User: The target is a DNA-binding phage zinc finger domain-containing protein from Alphaproteobacteria.

Target sequence: MPDFTAHRHPALAVSCPICGEDCGHWCRTRNGRTAGDLHDARQAEADRQFIEQHGYGAAMVHAASGWLVDPRGCARD

Starting nanobody, numbered sequentially: QVQLVESGGALVQPGGSLRLSCAASGFTLRNYYLRWYRQAPGKEREWVAGMNPSGTETSYEDSVKGRFTISRDDARNTVYLQMNSLKPEDTAVYYCNVYYLSSYWGQGTQVTVSS

Here is the predicted structure of the unmutated complex.
Amino acid sequence: MPDFTAHRHPALAVSCPICGEDCGHWCRTRNGRTAGDLHDARQAEADRQFIEQHGYGAAMVHAASGWLVDPRGCARD
Amino acid sequence: QVQLVESGGALVQPGGSLRLSCAASGFTLRNYYLRWYRQAPGKEREWVAGMNPSGTETSYEDSVKGRFTISRDDARNTVYLQMNSLKPEDTAVYYCNVYYLSSYWGQGTQVTVSS
């Protein structure tokens, strides 16, 4: 199961279905340069896997110590 | 750049209805899981409703099932929460949220249900 707290952006927990970059590695453009943003499809895949693992009510919270999973979605930023 | 703006909160009588809106700019809502949360005074924020990117699946907290409906207008890049049969227990600030973008919460809109 992916660890959504392990990276500087939670969507890095999954591979990108567009550019193929593995867990932990930022997305790349077709010519191999670092993309400006993570691909939308990667973020959608991360959402799908997060919801499958933690449920609709859970949330990611960006705290001073890094990303955290709030399983009840209670925290406010 | 990226913004979520809630609106539609009001003071209503028990049994009344409201429709909340959350307008997004700087990104396209239909690519993301969408959620509504609420926070009553002195309580932790709680999840209320959710919708998948295609809009084909919705889910609700037990206390609002059958009374609240999440929906989306892709042309206006806006998500809604239709709230019917409102109870005093529904009094809270309501927030919309786009998944993974916890920094992309709206500022909230106040709903007050009192007799």
């Amino acid at each position: 199961m992916p660890d959504f707290t392990a990276h500087r952006h939670p969507a890095l927990a999954v591979s990108c279905p567009i550019c193929g970059e593995d867990c932990g590695h930022w997305c790349r453009t077709r010519n191999g340069r670092t993309a400006g943003d993570l691909h939308d499809a990667r973020q959608a895949e991360a959402d799908r896997q997060f919801i499958e693992q933690h449920g609709y009510g859970a949330a990611m919270v960006h705290a001073a110590s890094g990303w955290l999973v709030d399983p009840r979605g209670c925290a406010r930023d | 750049q990226v913004q979520l703006v809630e609106s539609g909160g009001a003071l209503v009588q028990p049994g009344g209805s409201l429709r909340l809106s959350c307008a997004a700019s700087g990104f396209t809502l239909r690519n993301y899981y969408l959620r509504w949360y609420r926070q009553a005074p002195g309580k932790e924020r709680e999840w209320v409703a959710g919708m998948n990117p295609s809009g084909t699946e919705t889910s609700y907290e037990d206390s609002v099932k059958g009374r609240f409906t999440i929906s989306r207008d892709d042309a206006r890049n806006t998500v809604y929460l239709q709230m019917n049969s409102l109870k005093p227990e529904d009094t809270a600030v309501y927030y919309c949220n786009v998944y993974y973008l916890s920094s992309y919460w709206g500022q909230g809109t106040q709903v007050t249900v009192s007799s």

None of these binders has been made or tested, so all structures and binding effects are predictions.

What does the substitution Y100S do in the binder's CDR3?

Expert: Tyr100 has no reliable contacts, because the starting nanobody cannot be confidently placed on the target. Y100S is predicted to improve binding and gives us the working design. Ser100 only grazes target Asp47, so the benefit may come from removing an obstructive ring.

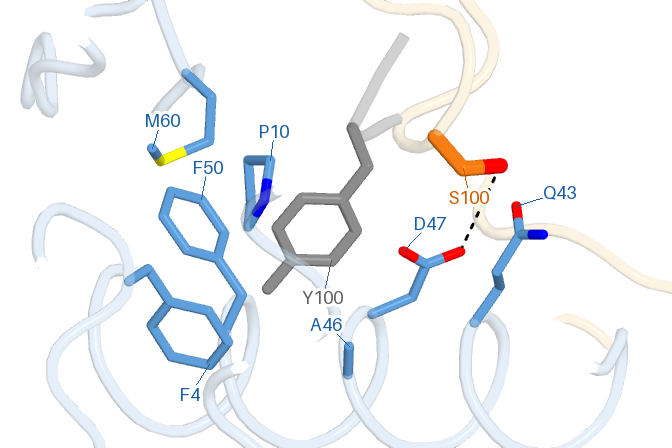
Y100S near target Asp47 and Phe50, with the old side chain gray, the new one orange and target residues blue. Throughout, dashed lines are the polar contacts of just the one model drawn; the text counts only contacts that most of the models share.

User: Binder Arg35, in CDR1, hydrogen-bonds to the backbone of target Tyr56 and Ala58. What about R35E?

Expert: This is expected to be a much weaker binder, so Arg35 stays. No dependable binding arrangement emerges, probably because glutamate cannot donate hydrogen bonds to backbone carbonyls as arginine does.

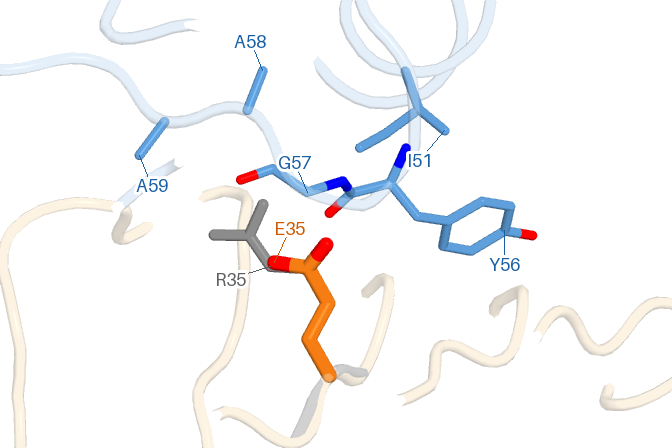
R35E beside target Tyr56 and Ala58.

User: Suppose R35E comes with E57K, where CDR2's Glu57 brushes target Tyr56?

Expert: The pair is predicted to impair binding severely and is dropped. Placement is again uncertain, so a positive charge in CDR2 apparently cannot make up for the lost arginine.

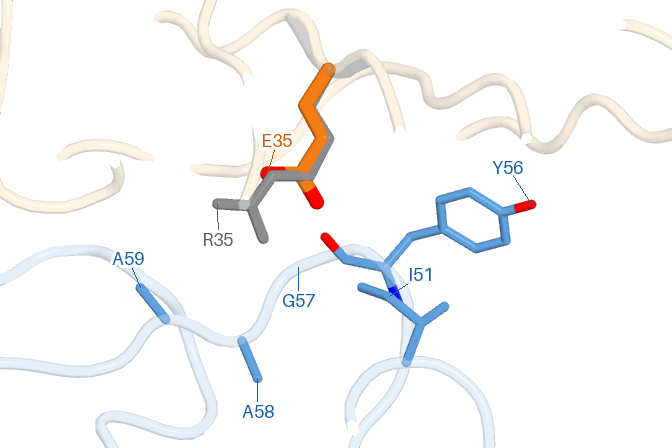
R35E from the paired substitution, near target Tyr56 and Ala58.

User: The next step combines Y33F, G50S and Y99I. What happens?

Expert: Binder Tyr33 rests against target Asp47, Arg48, Ile51 and Tyr56, Gly50 skims target Tyr56, and Tyr99 meets target Asp47, Phe50 and Ile51. A far weaker binder is expected, and the working design stands. Without a trustworthy model of the complex, no single substitution can be blamed.

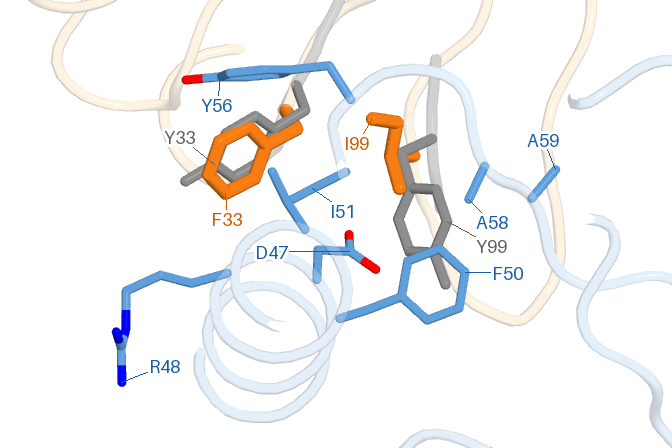
Y33F and Y99I near target Asp47, Phe50 and Ile51.

User: And Y33M alone, replacing that ring against the target helix?

Expert: It is predicted to impair binding, so Tyr33 remains. Methionine keeps target Ile51 and Tyr56 but loses Asp47 and Arg48. Binder Tyr99 gains contacts with target Ala59 and Met60, while the framework loses contacts with target Cys74 and Ala75. A flexible chain may brace the interface less well than a ring.

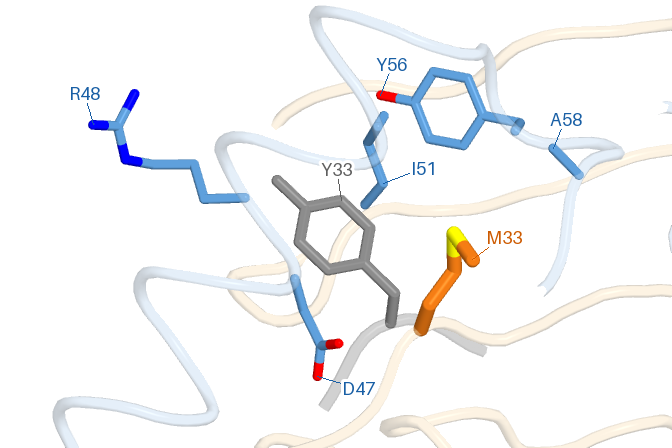
Y33M among target Asp47, Arg48, Ile51 and Tyr56.

User: How about Y33D at that site, with E57W and S100Y, whose current residues lightly touch target Tyr56 and Asp47 respectively?

Expert: Together they are predicted to impair binding greatly, and none is kept. The nanobody has no convincing placement. Asp33 may repel target Asp47, and the bulky Tyr100 is back, but these effects are not separated.

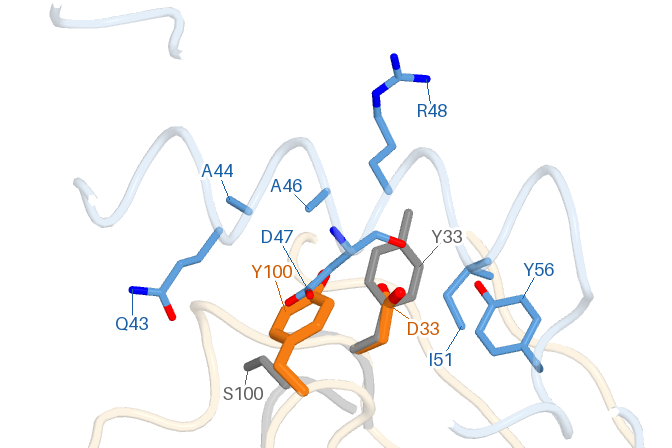
Y33D and S100Y around target Asp47 and Arg48.

User: Binder Gly50 just reaches target Tyr56, and Ser102 has no lasting contact. What do G50K and S102G do?

Expert: The variant is expected to bind far more weakly and is set aside. Its position on the target is unresolved. Lysine might crowd the interface, or glycine might loosen CDR3.

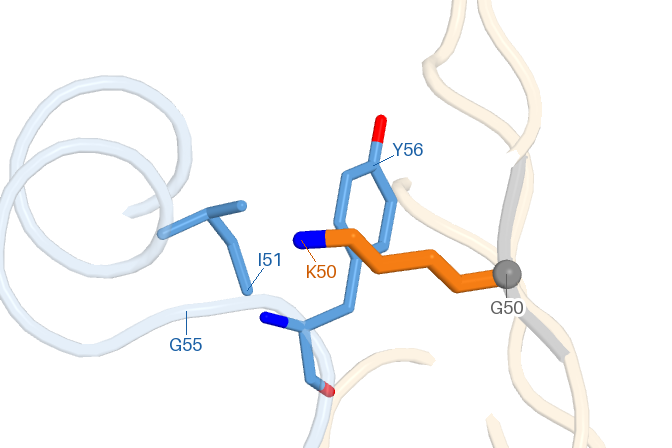
G50K near target Gly55 and Tyr56.

User: What if R35Q puts a neutral side chain where arginine bonds to the target backbone?

Expert: A much weaker binder is expected, so arginine is retained. No reliable complex forms in the model. Since glutamine and glutamate both fall short, arginine's reach and positively charged donor group probably matter.

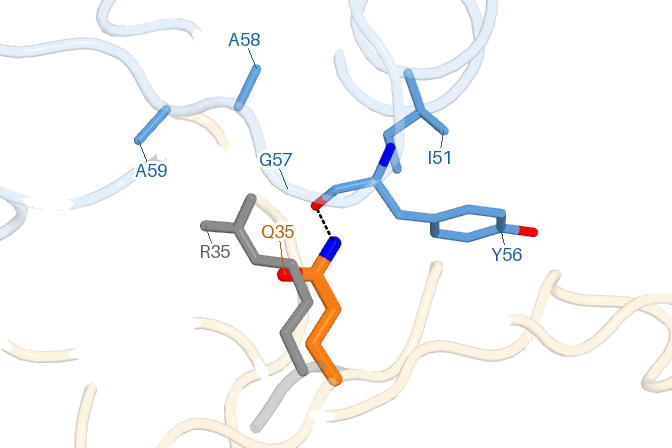
R35Q beside target Tyr56, Gly57 and Ala58.

User: Take E57D, Y99N and S102M. Binder Glu57 grazes target Tyr56, Tyr99 lies against target Asp47, Phe50 and Ile51, and Ser102 has no stable partner.

Expert: This step is predicted to improve binding greatly, and all three enter the working design. Asp57 hydrogen-bonds to target Tyr56, Asn99 brushes target Gln43 and Asp47, and Met102 makes no persistent contact. Binder Tyr32 now settles against target Gln43, Ala44 and Asp47. The shorter acid may suit the bond's geometry, while a smaller residue 99 may let CDR1 approach the helix.

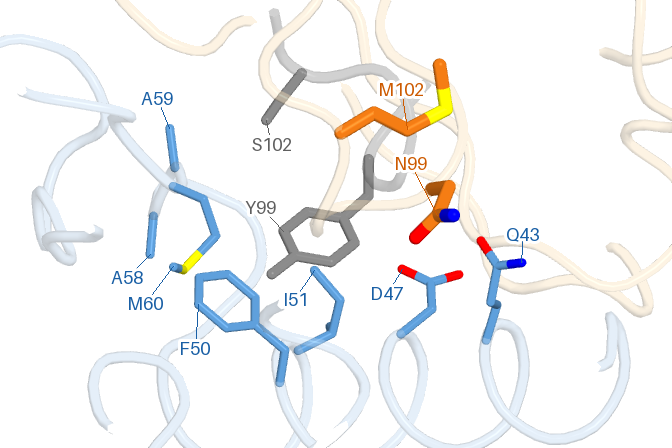
Y99N and S102M with target Gln43, Asp47 and Phe50.

User: What happens to those Asp57 and Asn99 contacts with D57E and N99Y, keeping Met102?

Expert: The reversal is predicted to impair binding sharply and is discarded. Glu57 loses the hydrogen bond, and Tyr99 meets target Asp47 and Phe50 while binder Tyr32 loses its helix contacts. Met102 alone therefore seems unable to explain the earlier gain.

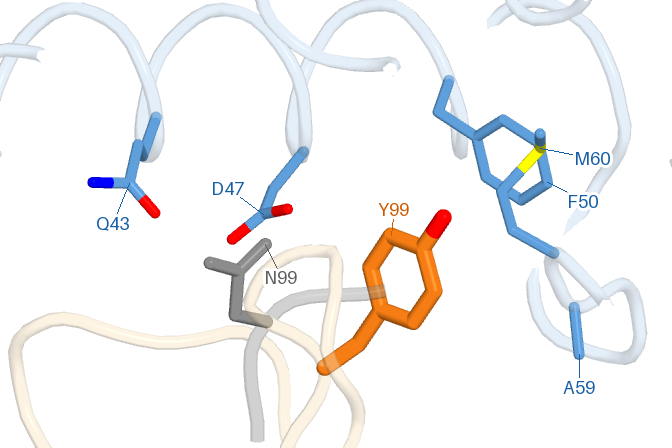
N99Y near target Gln43, Asp47 and Phe50.

User: What about G50V, at the glycine skimming target Tyr56?

Expert: It is expected to be a much weaker binder, so Gly50 stays. Valine presses on target Tyr56 and CDR3 gains contacts, but binder Tyr33 loses packing with target Asp47 and Tyr56, as does Arg35 with target Ile51. Added bulk seems to displace more useful neighbours, consistent with the serine and lysine variants.

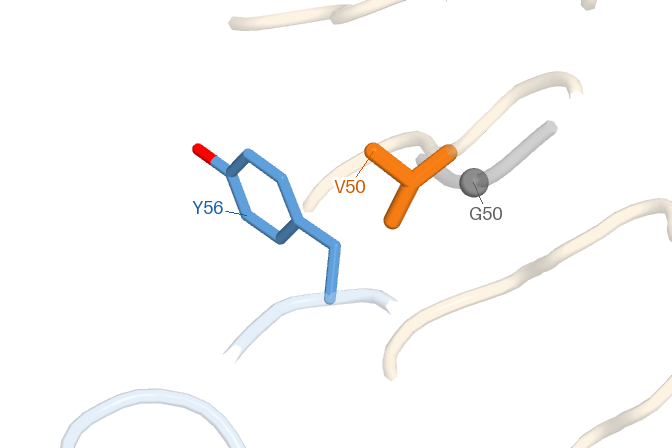
G50V beside target Tyr56.

User: How do Y33F, N99L and L101G fare together?

Expert: Besides its packing, binder Tyr33 now bonds through its backbone to target Asp47. Asn99 grazes the helix, and Leu101 nestles among target Phe4, Pro10, Ala11, Ala46 and Phe50. The trio is predicted to impair binding and is not adopted. Phe33 keeps the packing without the bond, Leu99 contacts target Asp47 and Ile51, and binder Tyr32 loses its helix contacts. Gly101 gains a backbone bond to target Asp47 but vacates the hydrophobic patch, a likely cost.

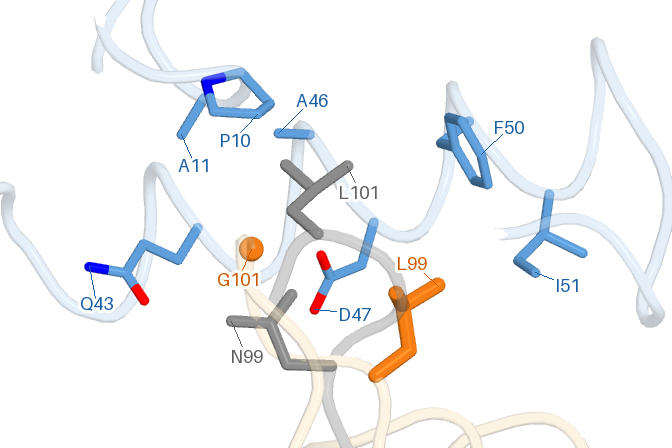
L101G and N99L near target Pro10, Asp47 and Phe50.

User: And N99I alone, where asparagine lightly touches target Gln43 and Asp47?

Expert: The prediction is a far weaker binder, leaving Asn99 in place. Isoleucine only brushes target Asp47. Binder Tyr32 and Tyr33 lose packing with target Gln43 and Asp47 respectively, and framework Tyr37 loses its bond to target Ala58. A branched, nonpolar residue probably fits this polar spot poorly.

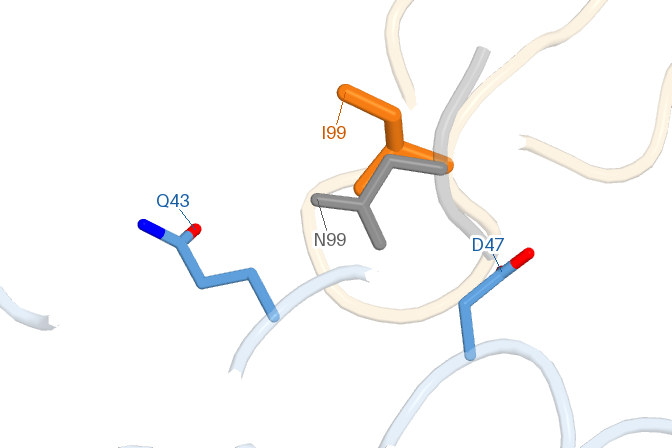
N99I beside target Gln43 and Asp47.

User: Suppose Y33F and N99L, both facing the helix, come with S103Q, where serine rests on target Trp67?

Expert: That is predicted to impair binding, so the working design is unchanged. Gln103 bonds to the backbone of target Met60, but Phe33 lacks the bond to target Asp47 and Leu99 has no steady partner. Binder Tyr32 again loses its helix packing, which may reflect replacing Asn99.

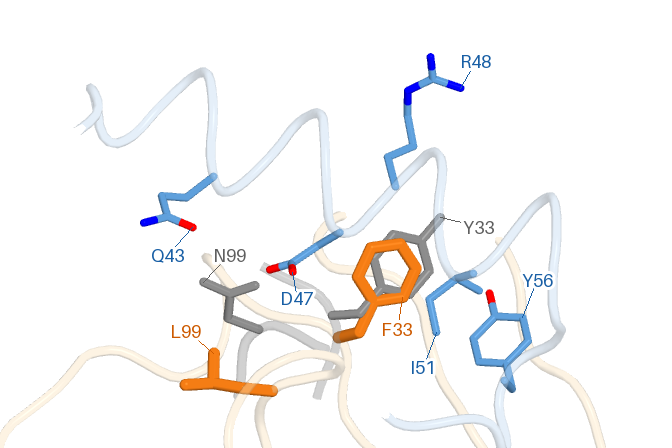
Y33F and N99L near target Gln43, Asp47 and Ile51.

User: What do L101V and S103P do, with leucine in the hydrophobic patch and serine against target Trp67?

Expert: A stronger binder is expected, and both join the working design. Val101 contacts target Phe4, Ala46, Phe50 and Met60, while Pro103 skims target Ala59, Met60 and Trp67. Binder Tyr32 gains a hydrogen bond to target Asp40, and Ser100 pairs backbones with target Met60, though binder Tyr33 and Tyr37 give up some contact. Proline may stiffen CDR3 while valine preserves hydrophobic packing, but neither can be credited alone.

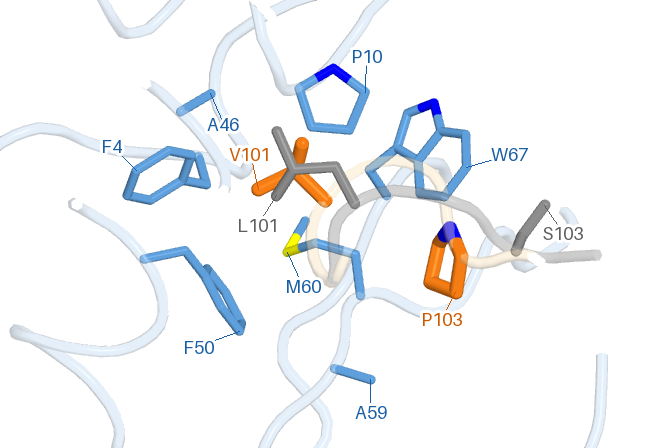
L101V and S103P among target Phe4, Phe50, Met60 and Trp67.

User: What follows from Y32H, D57E and N99I?

Expert: Binder Tyr32 lies along target Asp40, Gln43, Ala44 and Asp47, Asp57 bonds to target Tyr56, and Asn99 now bonds to target Gln43. The combination is predicted to impair binding heavily and is dropped. His32 keeps the bond to target Asp40 but packs only against Ala44, while Glu57 and Ile99 make glancing contacts. Binder Val101 gains contact with target Asp47, apparently too little to offset the lost hydrogen bonds.

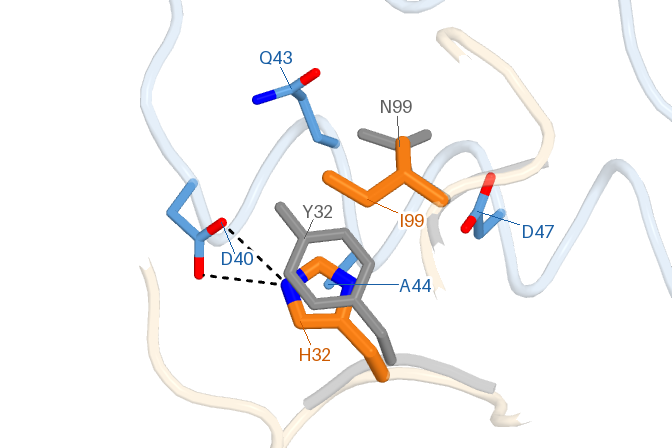
Y32H and N99I near target Asp40, Gln43 and Ala44.

User: And Y32I with Y33F, changing both CDR1 tyrosines that lie on the target helix?

Expert: This is expected to be a much weaker binder, so both tyrosines stay. Ile32 has no stable contact, and Phe33 still packs but lacks the backbone bond to target Asp47. Losing Tyr32's broad contact is a plausible cause, though it is not isolated.

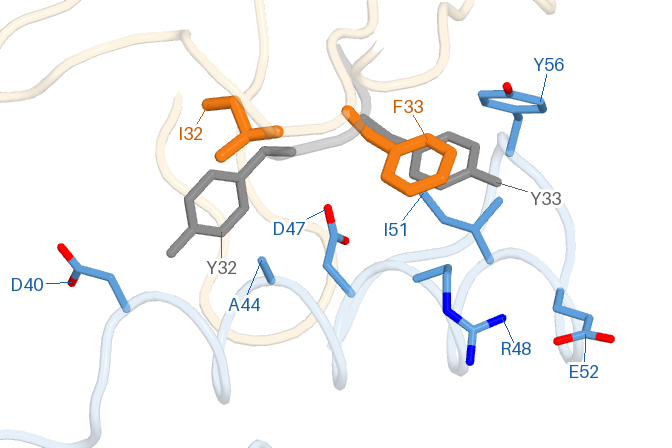
Y32I and Y33F near target Asp40, Asp47 and Ile51.

User: Which design comes out best overall?

Expert: The one carrying E57D, Y99N, Y100S, L101V, S102M and S103P, which is expected to be a far stronger binder than the start.

Its sequence: QVQLVESGGALVQPGGSLRLSCAASGFTLRNYYLRWYRQAPGKEREWVAGMNPSGTDTSYEDSVKGRFTISRDDARNTVYLQMNSLKPEDTAVYYCNVNSVMPYWGQGTQVTVSS

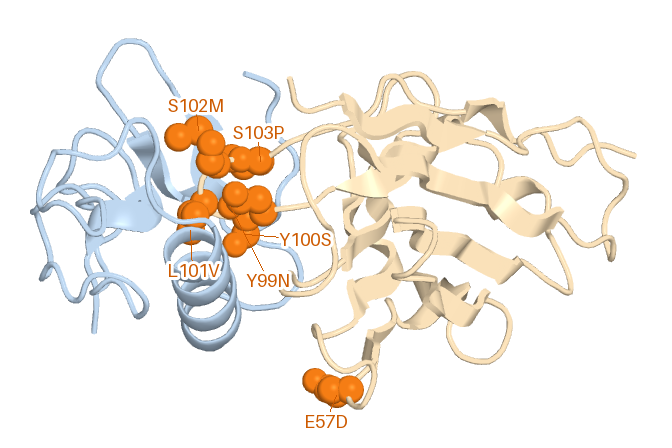
The final complex, with the target pale blue, the binder pale orange and side chains that differ from the start as orange spheres.

User: What does this target want from a binder?

Expert: The predictions favor tyrosines at binder positions 32 and 33 along the target helix, Arg35 donating hydrogen bonds to the backbone of target Tyr56 and Ala58, and a short acid at 57 bonding to target Tyr56. In CDR3 they favor small polar residues, Asn99 and Ser100, facing target Gln43 and Asp47. Nonpolar ones follow: Val101 in the patch around target Phe50, Met102 against target His9 and Trp67, then Pro103. The framework adds Tyr37 and Trp47 against target Gly57, and a salt bridge from Glu44 to target Arg72.

They disfavor replacing binder Arg35, enlarging Gly50, removing the ring at 33, or placing bulky residues at 99 or 100. The preferences at 32, 57 and 101 to 103 are less certain, because they rest on combined substitutions.